Student: The target is human Protein C10, with this sequence: ASASTQPAALSAEQAKVVLAEVIQAFSAPENAVRMDEARDNACNDMGKMLQFVLPVATQIQQEVIKAYGFSCDGEGVLKFARLVKSYEAQDPEIASLSGKLKALFLPPMTLPPHGPAAGGSVAAS

The starting minibinder has 70 residues: SPEDAAILDRIKKIAPFAEMMADLKGLLSKKNRRDMIRILKELLRILKRKGLSKELEEILEEIIAMWENN

The two are predicted to dock like this:
């Protein structure tokens, strides 16, 4: 990995590692539950997404990126996002990982509403 | 001030979300797209009025342009 801190904090290869770890953190069961609840509360409404989804997603992201020198505040999140954006055009893997991260913030794009509970009762005996 | 710091911190968290979502704006309802643009413009207005960060003003202007352009 590059030791240089001059123009960029992380190389493209380092950014891929961090981005993959962020995505994996969203898969942890407690984080996945938190995101599902937040997306449900957001009701596919932009104001509510900013109120309910963004804080949860930001917290999960911050816990990962802090290990790589990003501050645990808006500045750190902004810098990480701008860094990833700067690599997207040139690196198809970063673009793919970034797309996965973007999809985690959106409310679920679901089919008409009679599907999700059909086979999935977890509270039943 | 603590209030100004909180405002800056909130904008710095909203801005990257808005920038990421700009690539997916075609999947959003017309209302959601209008709401995002309205929210971003209000945040920019606050930054300009308070003079808190010219850099963040420029970032928001860039992001708003992404949402308004097709």
């Amino acid at each position: 990995a590059s030791a240089s801190t001059q123009p960029a904090a992380l190389s493209a290869e380092q950014a891929k590692v961090v981005l993959a770890e962020v995505i994996q953190a969203f898969s942890a069961p407690e984080n996945a539950v938190r995101m599902d609840e937040a997306r449900d509360n957001a009701c596919n409404d932009m104001g509510k997404m900013l109120q309910f989804v963004l804080p949860v997603a930001t917290q999960i992201q911050q816990e990962v990126i802090k290990a790589y020198g990003f501050s645990c505040d808006g500045e750190g999140v902004l810098k990480f996002a701008r860094l990833v954006k700067s690599y997207e055009a040139q690196d198809p893997e970063i673009a793919s990982l970034s797309g996965k991260l973007k999809a985690l913030f959106l409310p679920p794009m679901t089919l008409p509403p009679h599907g999700p509970a059909a086979g999935g009762s977890v509270a039943a005996s | 001030s603590p209030e100004d710091a909180a405002i800056l911190d909130r904008i710095k968290k909203i801005a990257p979300f808005a920038e990421m979502m700009a690539d997916l704006k075609g999947l959003l309802s017309k209302k959601n797209r209008r709401d995002m643009i309205r929210i971003l413009k209000e945040l920019l207005r606050i930054l300009k009025r308070k003079g808190l960060s010219k850099e963040l003003e420029e970032i928001l202007e860039e992001i708003i342009a992404m949402w308004e352009n097709n």

Where do they meet?

Tutor: The binder's first helix lies along a nonpolar target surface that includes Leu50, Leu54, Leu78 and Phe105, bordered by charged residues such as Glu75, Arg82 and Lys85. Its second helix meets target Met46, and its third reaches target Arg82. All structures and changes in binding here are predicted, not measured.

Student: What happens with K12Q, E19L and L28F in the binder?

Tutor: In the first helix, Lys12 and Glu19 form salt bridges with target Glu75 and Arg82, respectively. Leu28, in the following loop, grazes target Met46 and Leu106. The modelled interface deteriorates. Both bridges disappear, although Leu19 rests against target Ala81, Arg82 and Lys85, and Phe28 against Met46, Met49 and Leu106. This trial cannot assign blame to any one mutation.

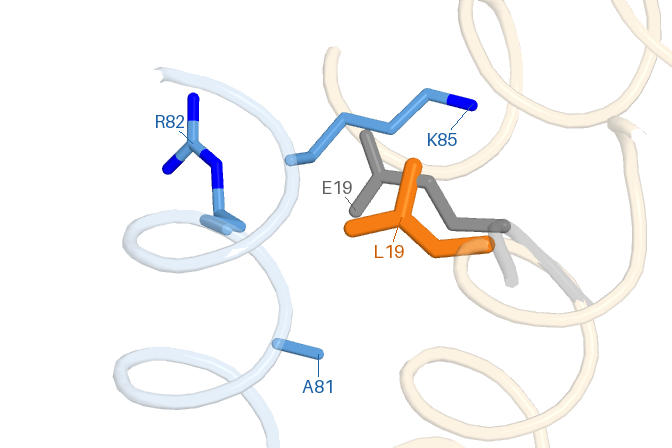
E19L beside target Ala81, Arg82 and Lys85, with the old side chain gray, the new one orange and target residues blue. In every panel, a dashed line is a polar contact in that particular model; the text goes by what most predictions agree on, which may be fewer bonds.

Student: And K12Q alone?

Tutor: Besides its salt bridge, Lys12 lies against target Gly74, Glu75 and Leu78. The prediction is essentially unchanged, so the start remains the baseline. Glutamine keeps those neighbors and hydrogen-bonds to the Glu75 backbone, which may offset the lost charge pair.

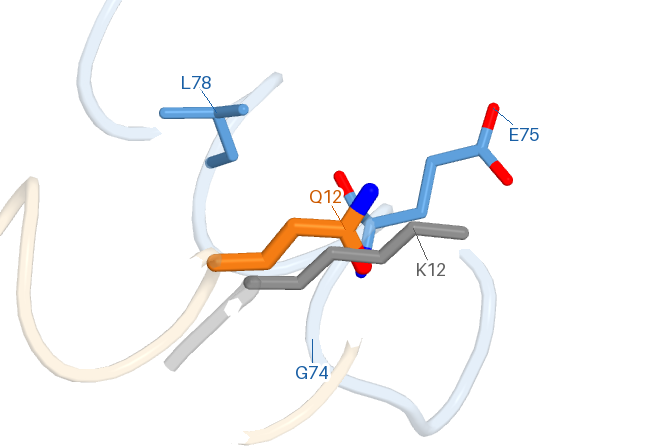
K12Q with target Gly74, Glu75 and Leu78.

Student: What about M36V?

Tutor: Met36, in the second helix, touches target Met46. This mutation is a predicted loss. Valine still reaches Met46, but the first helix loses contacts with target Leu78, Ala81 and Lys85. A shorter, branched side chain, less suited to a helix, may alter how the binder sits.

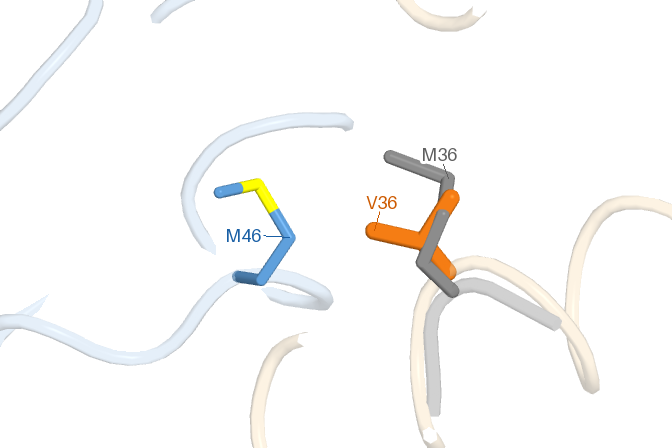
M36V with target Met46.

Student: How does M20Q fare?

Tutor: Met20 extends from the first helix to target Leu101 and Lys102. The calculation has no real preference, and the baseline stays. Glutamine lies against target Lys102 and Phe105, so its similar length and flexibility may suffice despite the polar tip.

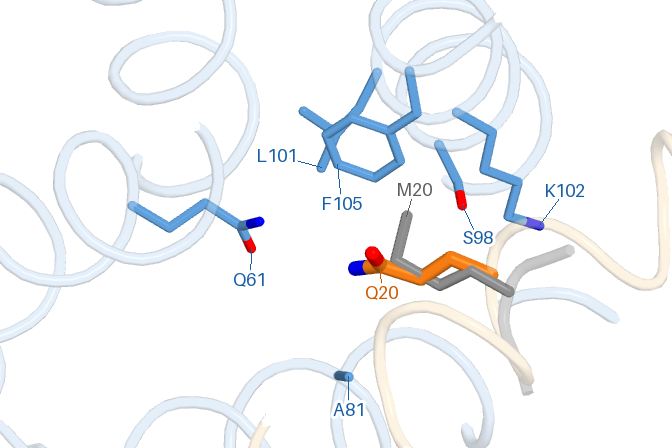
M20Q among target residues including Leu101, Lys102 and Phe105.

Student: Suppose K12Q comes with P16A and K31R?

Tutor: Lys12 pairs with target Glu75, Pro16 in the first helix touches target Leu78 and Ala81, and Lys31 in the second pairs with target Asp45. The modelled interface improves, and this becomes the baseline. Gln12 bonds to the Glu75 backbone, Ala16 settles against target Val77 and Leu78, and Arg31 only brushes Asp45. Replacing proline plausibly steadies the helix by restoring a backbone hydrogen bond donor. K12Q alone is neutral, but neither other mutation is isolated.

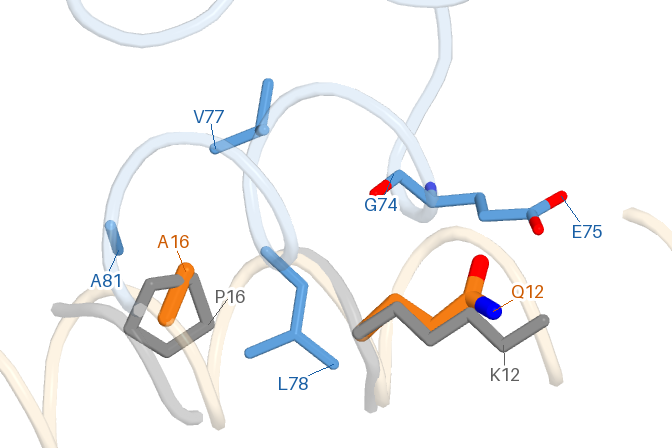
K12Q and P16A with target Gly74, Glu75, Val77, Leu78 and Ala81.

Student: What do N32I and I59W do to that baseline?

Tutor: Asn32, in the second helix, hydrogen-bonds to the backbone of target Asn44 and Met46. Ile59, in the third, touches target Arg82. The variant is far less likely to bind, by the model. Ile32 keeps the same neighbors, but its side chain cannot hydrogen-bond, while Trp59 spreads over target Leu78 and Arg82. Unpartnered backbone groups may explain the loss, as may tryptophan's bulk.

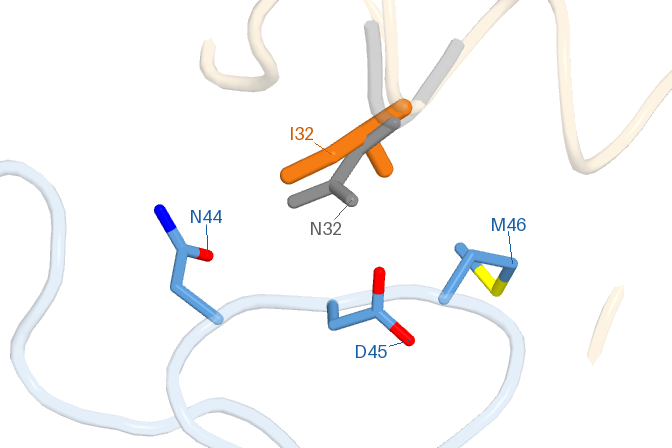
N32I with target Asn44, Asp45 and Met46.

Student: And L24K?

Tutor: Leu24, in the loop, leans on target Lys102. Predicted binding holds level, and the mutation is not kept. Lys24 finds no lasting partner, suggesting that the leucine contact contributes little or is offset by small shifts nearby.

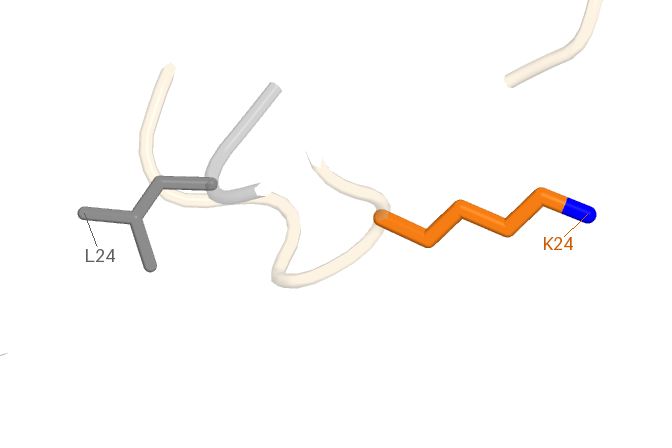
L24K, with the old binder laid onto the new pose and no target residue close enough to draw.

Student: What comes of R10L, I14P and M21Y?

Tutor: All sit in the first helix. In this baseline, Arg10 bonds to the backbone of target Leu50, Ile14 touches target Leu50 and Leu54, and Met21 meets target Lys102 and Leu106. The combination is disfavored by the calculation. Leu10 loses touch with the target, Pro14 retains only Leu54, and Tyr21 adds target Phe105 and a bond to the Lys102 backbone. Proline may distort the helix, but the tyrosine could also be responsible.

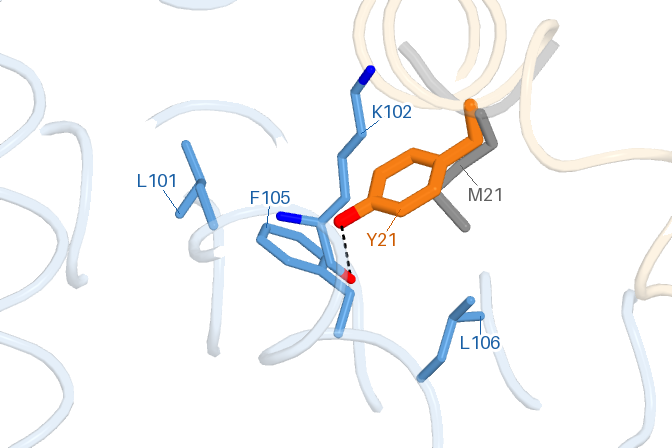
M21Y with target Leu101, Lys102, Phe105 and Leu106.

Student: How about I14D with F17I?

Tutor: Ile14 and Phe17 share target Leu50 and Leu54, and the ring also reaches target Met46 and Phe105. The predicted loss is large. The binder cannot be placed reliably, so there are no new contacts to interpret. A charge beside the leucines and removal of the ring could each disrupt this nonpolar center.

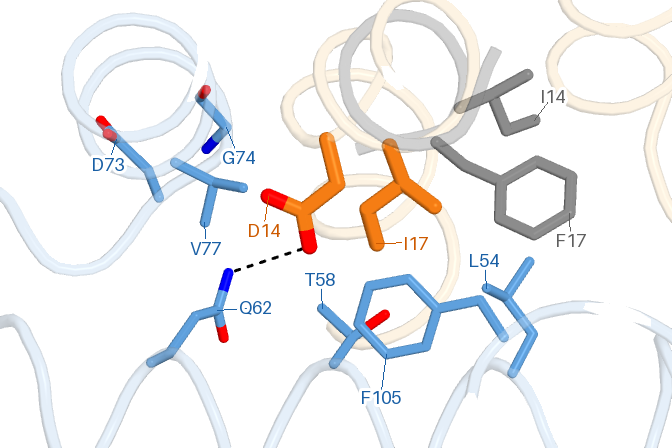
F17I and I14D with target residues including Leu54, Thr58, Val77 and Phe105.

Student: What about E19D and M21Y?

Tutor: Glu19 pairs with target Arg82 and touches Lys85, while Met21 lies against target Lys102 and Leu106. The pair is predicted to destabilize the complex. Asp19 preserves the salt bridge with less packing against Arg82, and Tyr21 again bonds to the Lys102 backbone. Binder Met20 loses target Phe105, so the ring may be crowding its neighbor, though the mutations are not separated here.

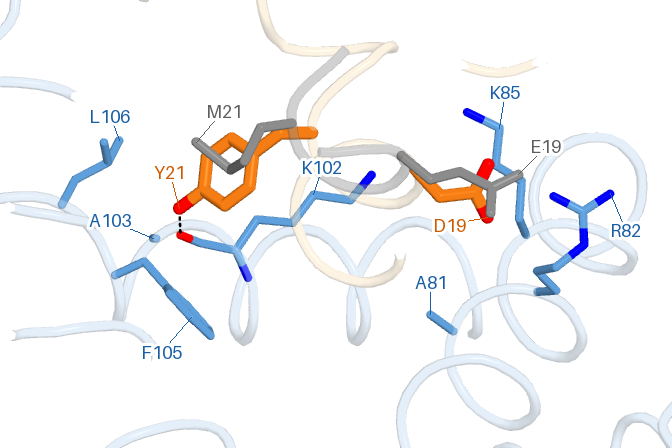
M21Y and E19D with target residues including Arg82, Lys85, Lys102 and Phe105.

Student: What does R10E do?

Tutor: Arg10 donates a hydrogen bond to the backbone of target Leu50. Reversing the charge leaves the prediction about where it is, and the baseline stands. Glu10 has no persistent target contact, so that bond appears dispensable.

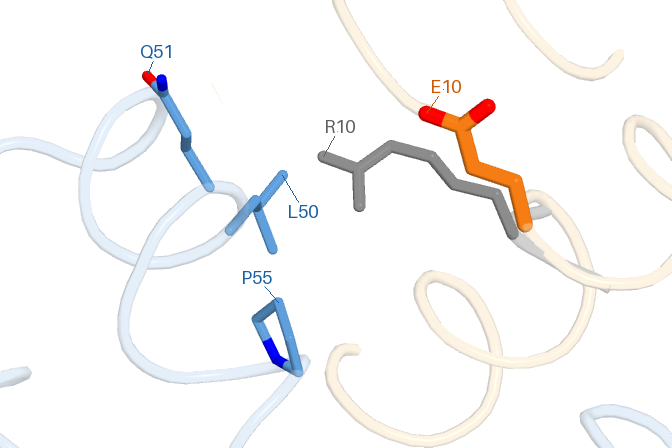
R10E with target Leu50, Gln51 and Pro55.

Student: And L28F by itself?

Tutor: Leu28 only skims target Met46 and Leu106. There is a slight predicted gain, and Phe28 joins the baseline. The ring rests against both residues and target Met49, probably filling nonpolar space that leucine scarcely reaches. Its presence in an earlier disfavored combination shows why a group's result cannot be assigned to each member.

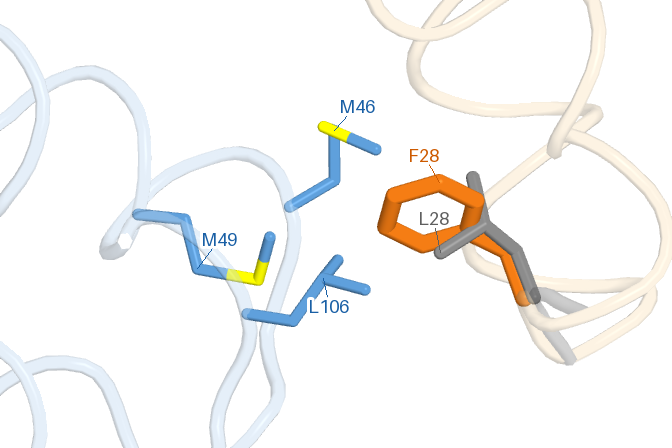
L28F with target Met46, Met49 and Leu106.

Student: How does M21Y do alone?

Tutor: Met21 now touches target Lys102, Phe105 and Leu106. The modelled interface deteriorates. Tyrosine keeps these partners and bonds to the Lys102 backbone, but the backbone of binder Glu19 loses its bond to target Lys85. Every variant with Tyr21 is disfavored, perhaps because flexible methionine fits here better than a rigid ring. An added hydrogen bond guarantees nothing.

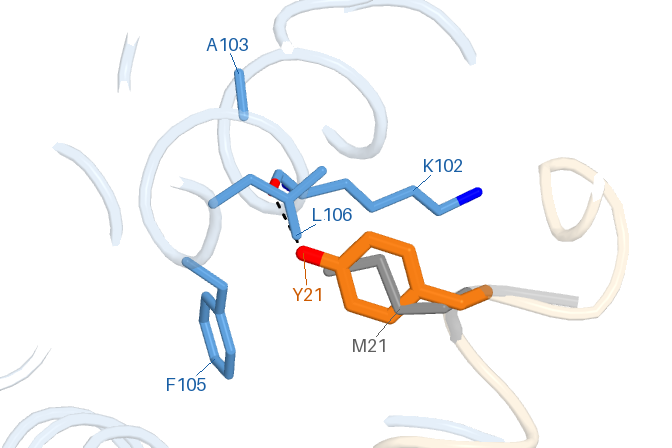
M21Y with target Lys102, Ala103, Phe105 and Leu106.

Student: What about R10Q?

Tutor: Arg10 still bonds to the backbone of target Leu50. By the model, the variant is about as likely to bind, and it is not carried forward. Like glutamate, glutamine makes no stable contact, again suggesting a tolerant position.

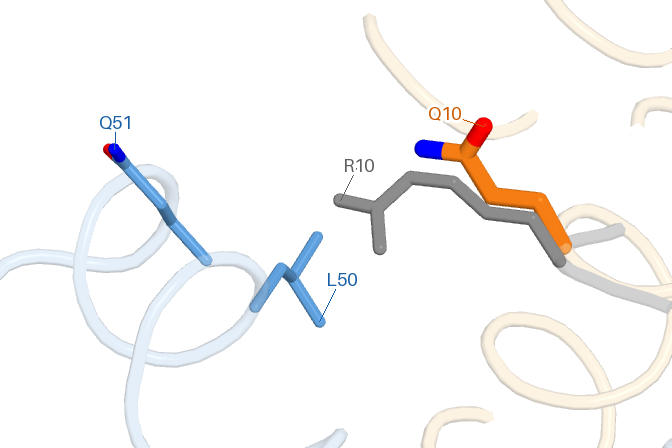
R10Q with target Leu50 and Gln51.

Student: And R10L, F17Y and E19L together?

Tutor: Arg10 has that backbone bond, Phe17 sits among target Met46, Leu50, Leu54 and Phe105, and Glu19 pairs with target Arg82. The calculation is indifferent, so the baseline stays. Leu10 is disengaged. Tyr17 gives up Met46 but keeps the rest and bonds to the Phe105 backbone, while Leu19 covers target Ala81, Arg82 and Lys85. Keeping an aromatic ring may preserve the central packing, although opposing effects could be cancelling.

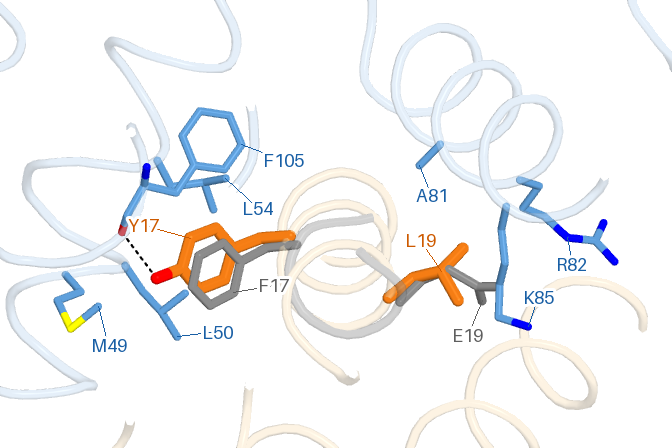
F17Y and E19L with target residues including Leu50, Leu54, Arg82, Lys85 and Phe105.

Student: What happens with I14M and A16D?

Tutor: Ile14 touches target Leu54, and Ala16 sits against target Val77 and Leu78. The pair is strongly disfavored by the calculation, which yields no trustworthy bound arrangement. Forcing a charged aspartate into alanine's nonpolar niche is a plausible cause, but a contribution from Met14 cannot be excluded.

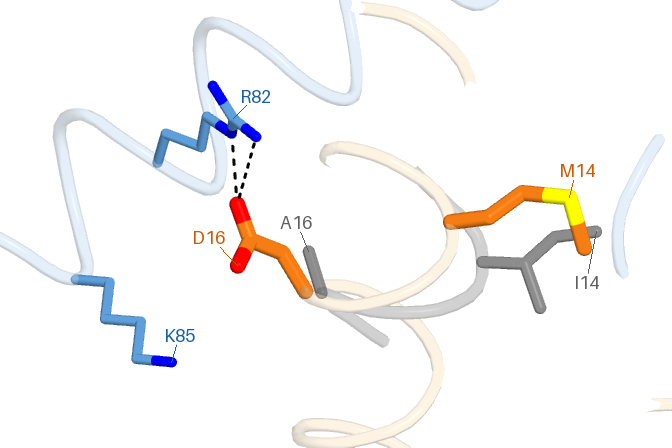
A16D and I14M with target Arg82 and Lys85, the old binder laid onto the new pose.

Student: How about E19L with L43S?

Tutor: Glu19 pairs with target Arg82 and bonds through its backbone to target Lys85. Leu43, in the second helix, has no regular target partner. The modelled interface improves slightly, and both mutations enter the baseline. Leu19 keeps the backbone bond and lies against target Ala81, Arg82 and Lys85, while Ser43 stays out of contact. Packing on alanine and the hydrocarbon stems of arginine and lysine may compensate for the Arg82 salt bridges lost by binder Glu19 and Glu62. Neither mutation can take sole credit.

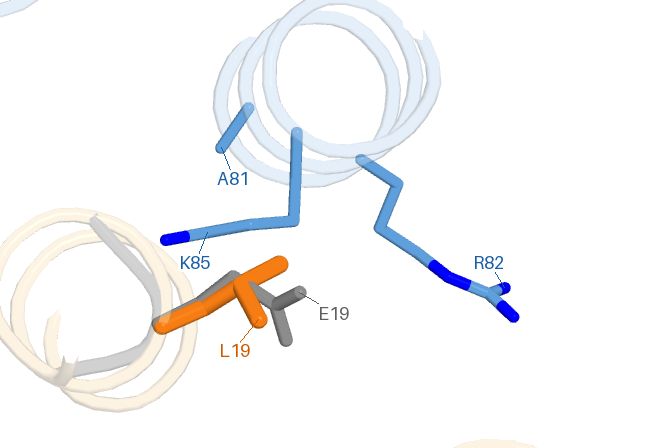
E19L with target Ala81, Arg82 and Lys85.

Student: Which design is best overall?

Tutor: The one carrying K12Q, P16A, E19L, L28F, K31R and L43S. By the model, it is far more likely to bind than the start, and its interface is confidently predicted. Its sequence is: SPEDAAILDRIQKIAAFALMMADLKGLFSKRNRRDMIRILKESLRILKRKGLSKELEEILEEIIAMWENN

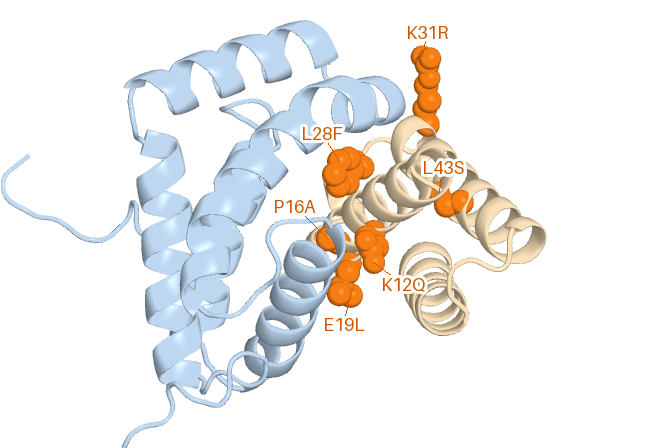
The whole final complex, with the target pale blue, the binder pale orange and side chains that differ from the start as orange spheres.

Student: So what does this target want from a binder?

Tutor: The predictions favor a regular first helix with a nonpolar center: an aromatic ring at binder position 17 against target Leu50, Leu54 and Phe105, a small alanine at 16 against target Val77 and Leu78, and a flexible methionine at 21 beside target Lys102 and Leu106. Around target Met46, they favor binder Met36, Asn32 with its bonds to the target backbone and, modestly, Phe28.

The edges are more forgiving. Binder positions 10, 12, 20 and 24 tolerate the polar replacements tried, and leucine at 19 can stand in for a salt bridge in some combinations.

The clearest things to avoid are tyrosine at 21 and valine at 36, each disfavored alone. The largest predicted losses come from pairs, so their lessons are less certain: keep charge away from positions 14 and 16, keep the ring at 17, and avoid combining a nonpolar residue at 32 with a bulky one at 59.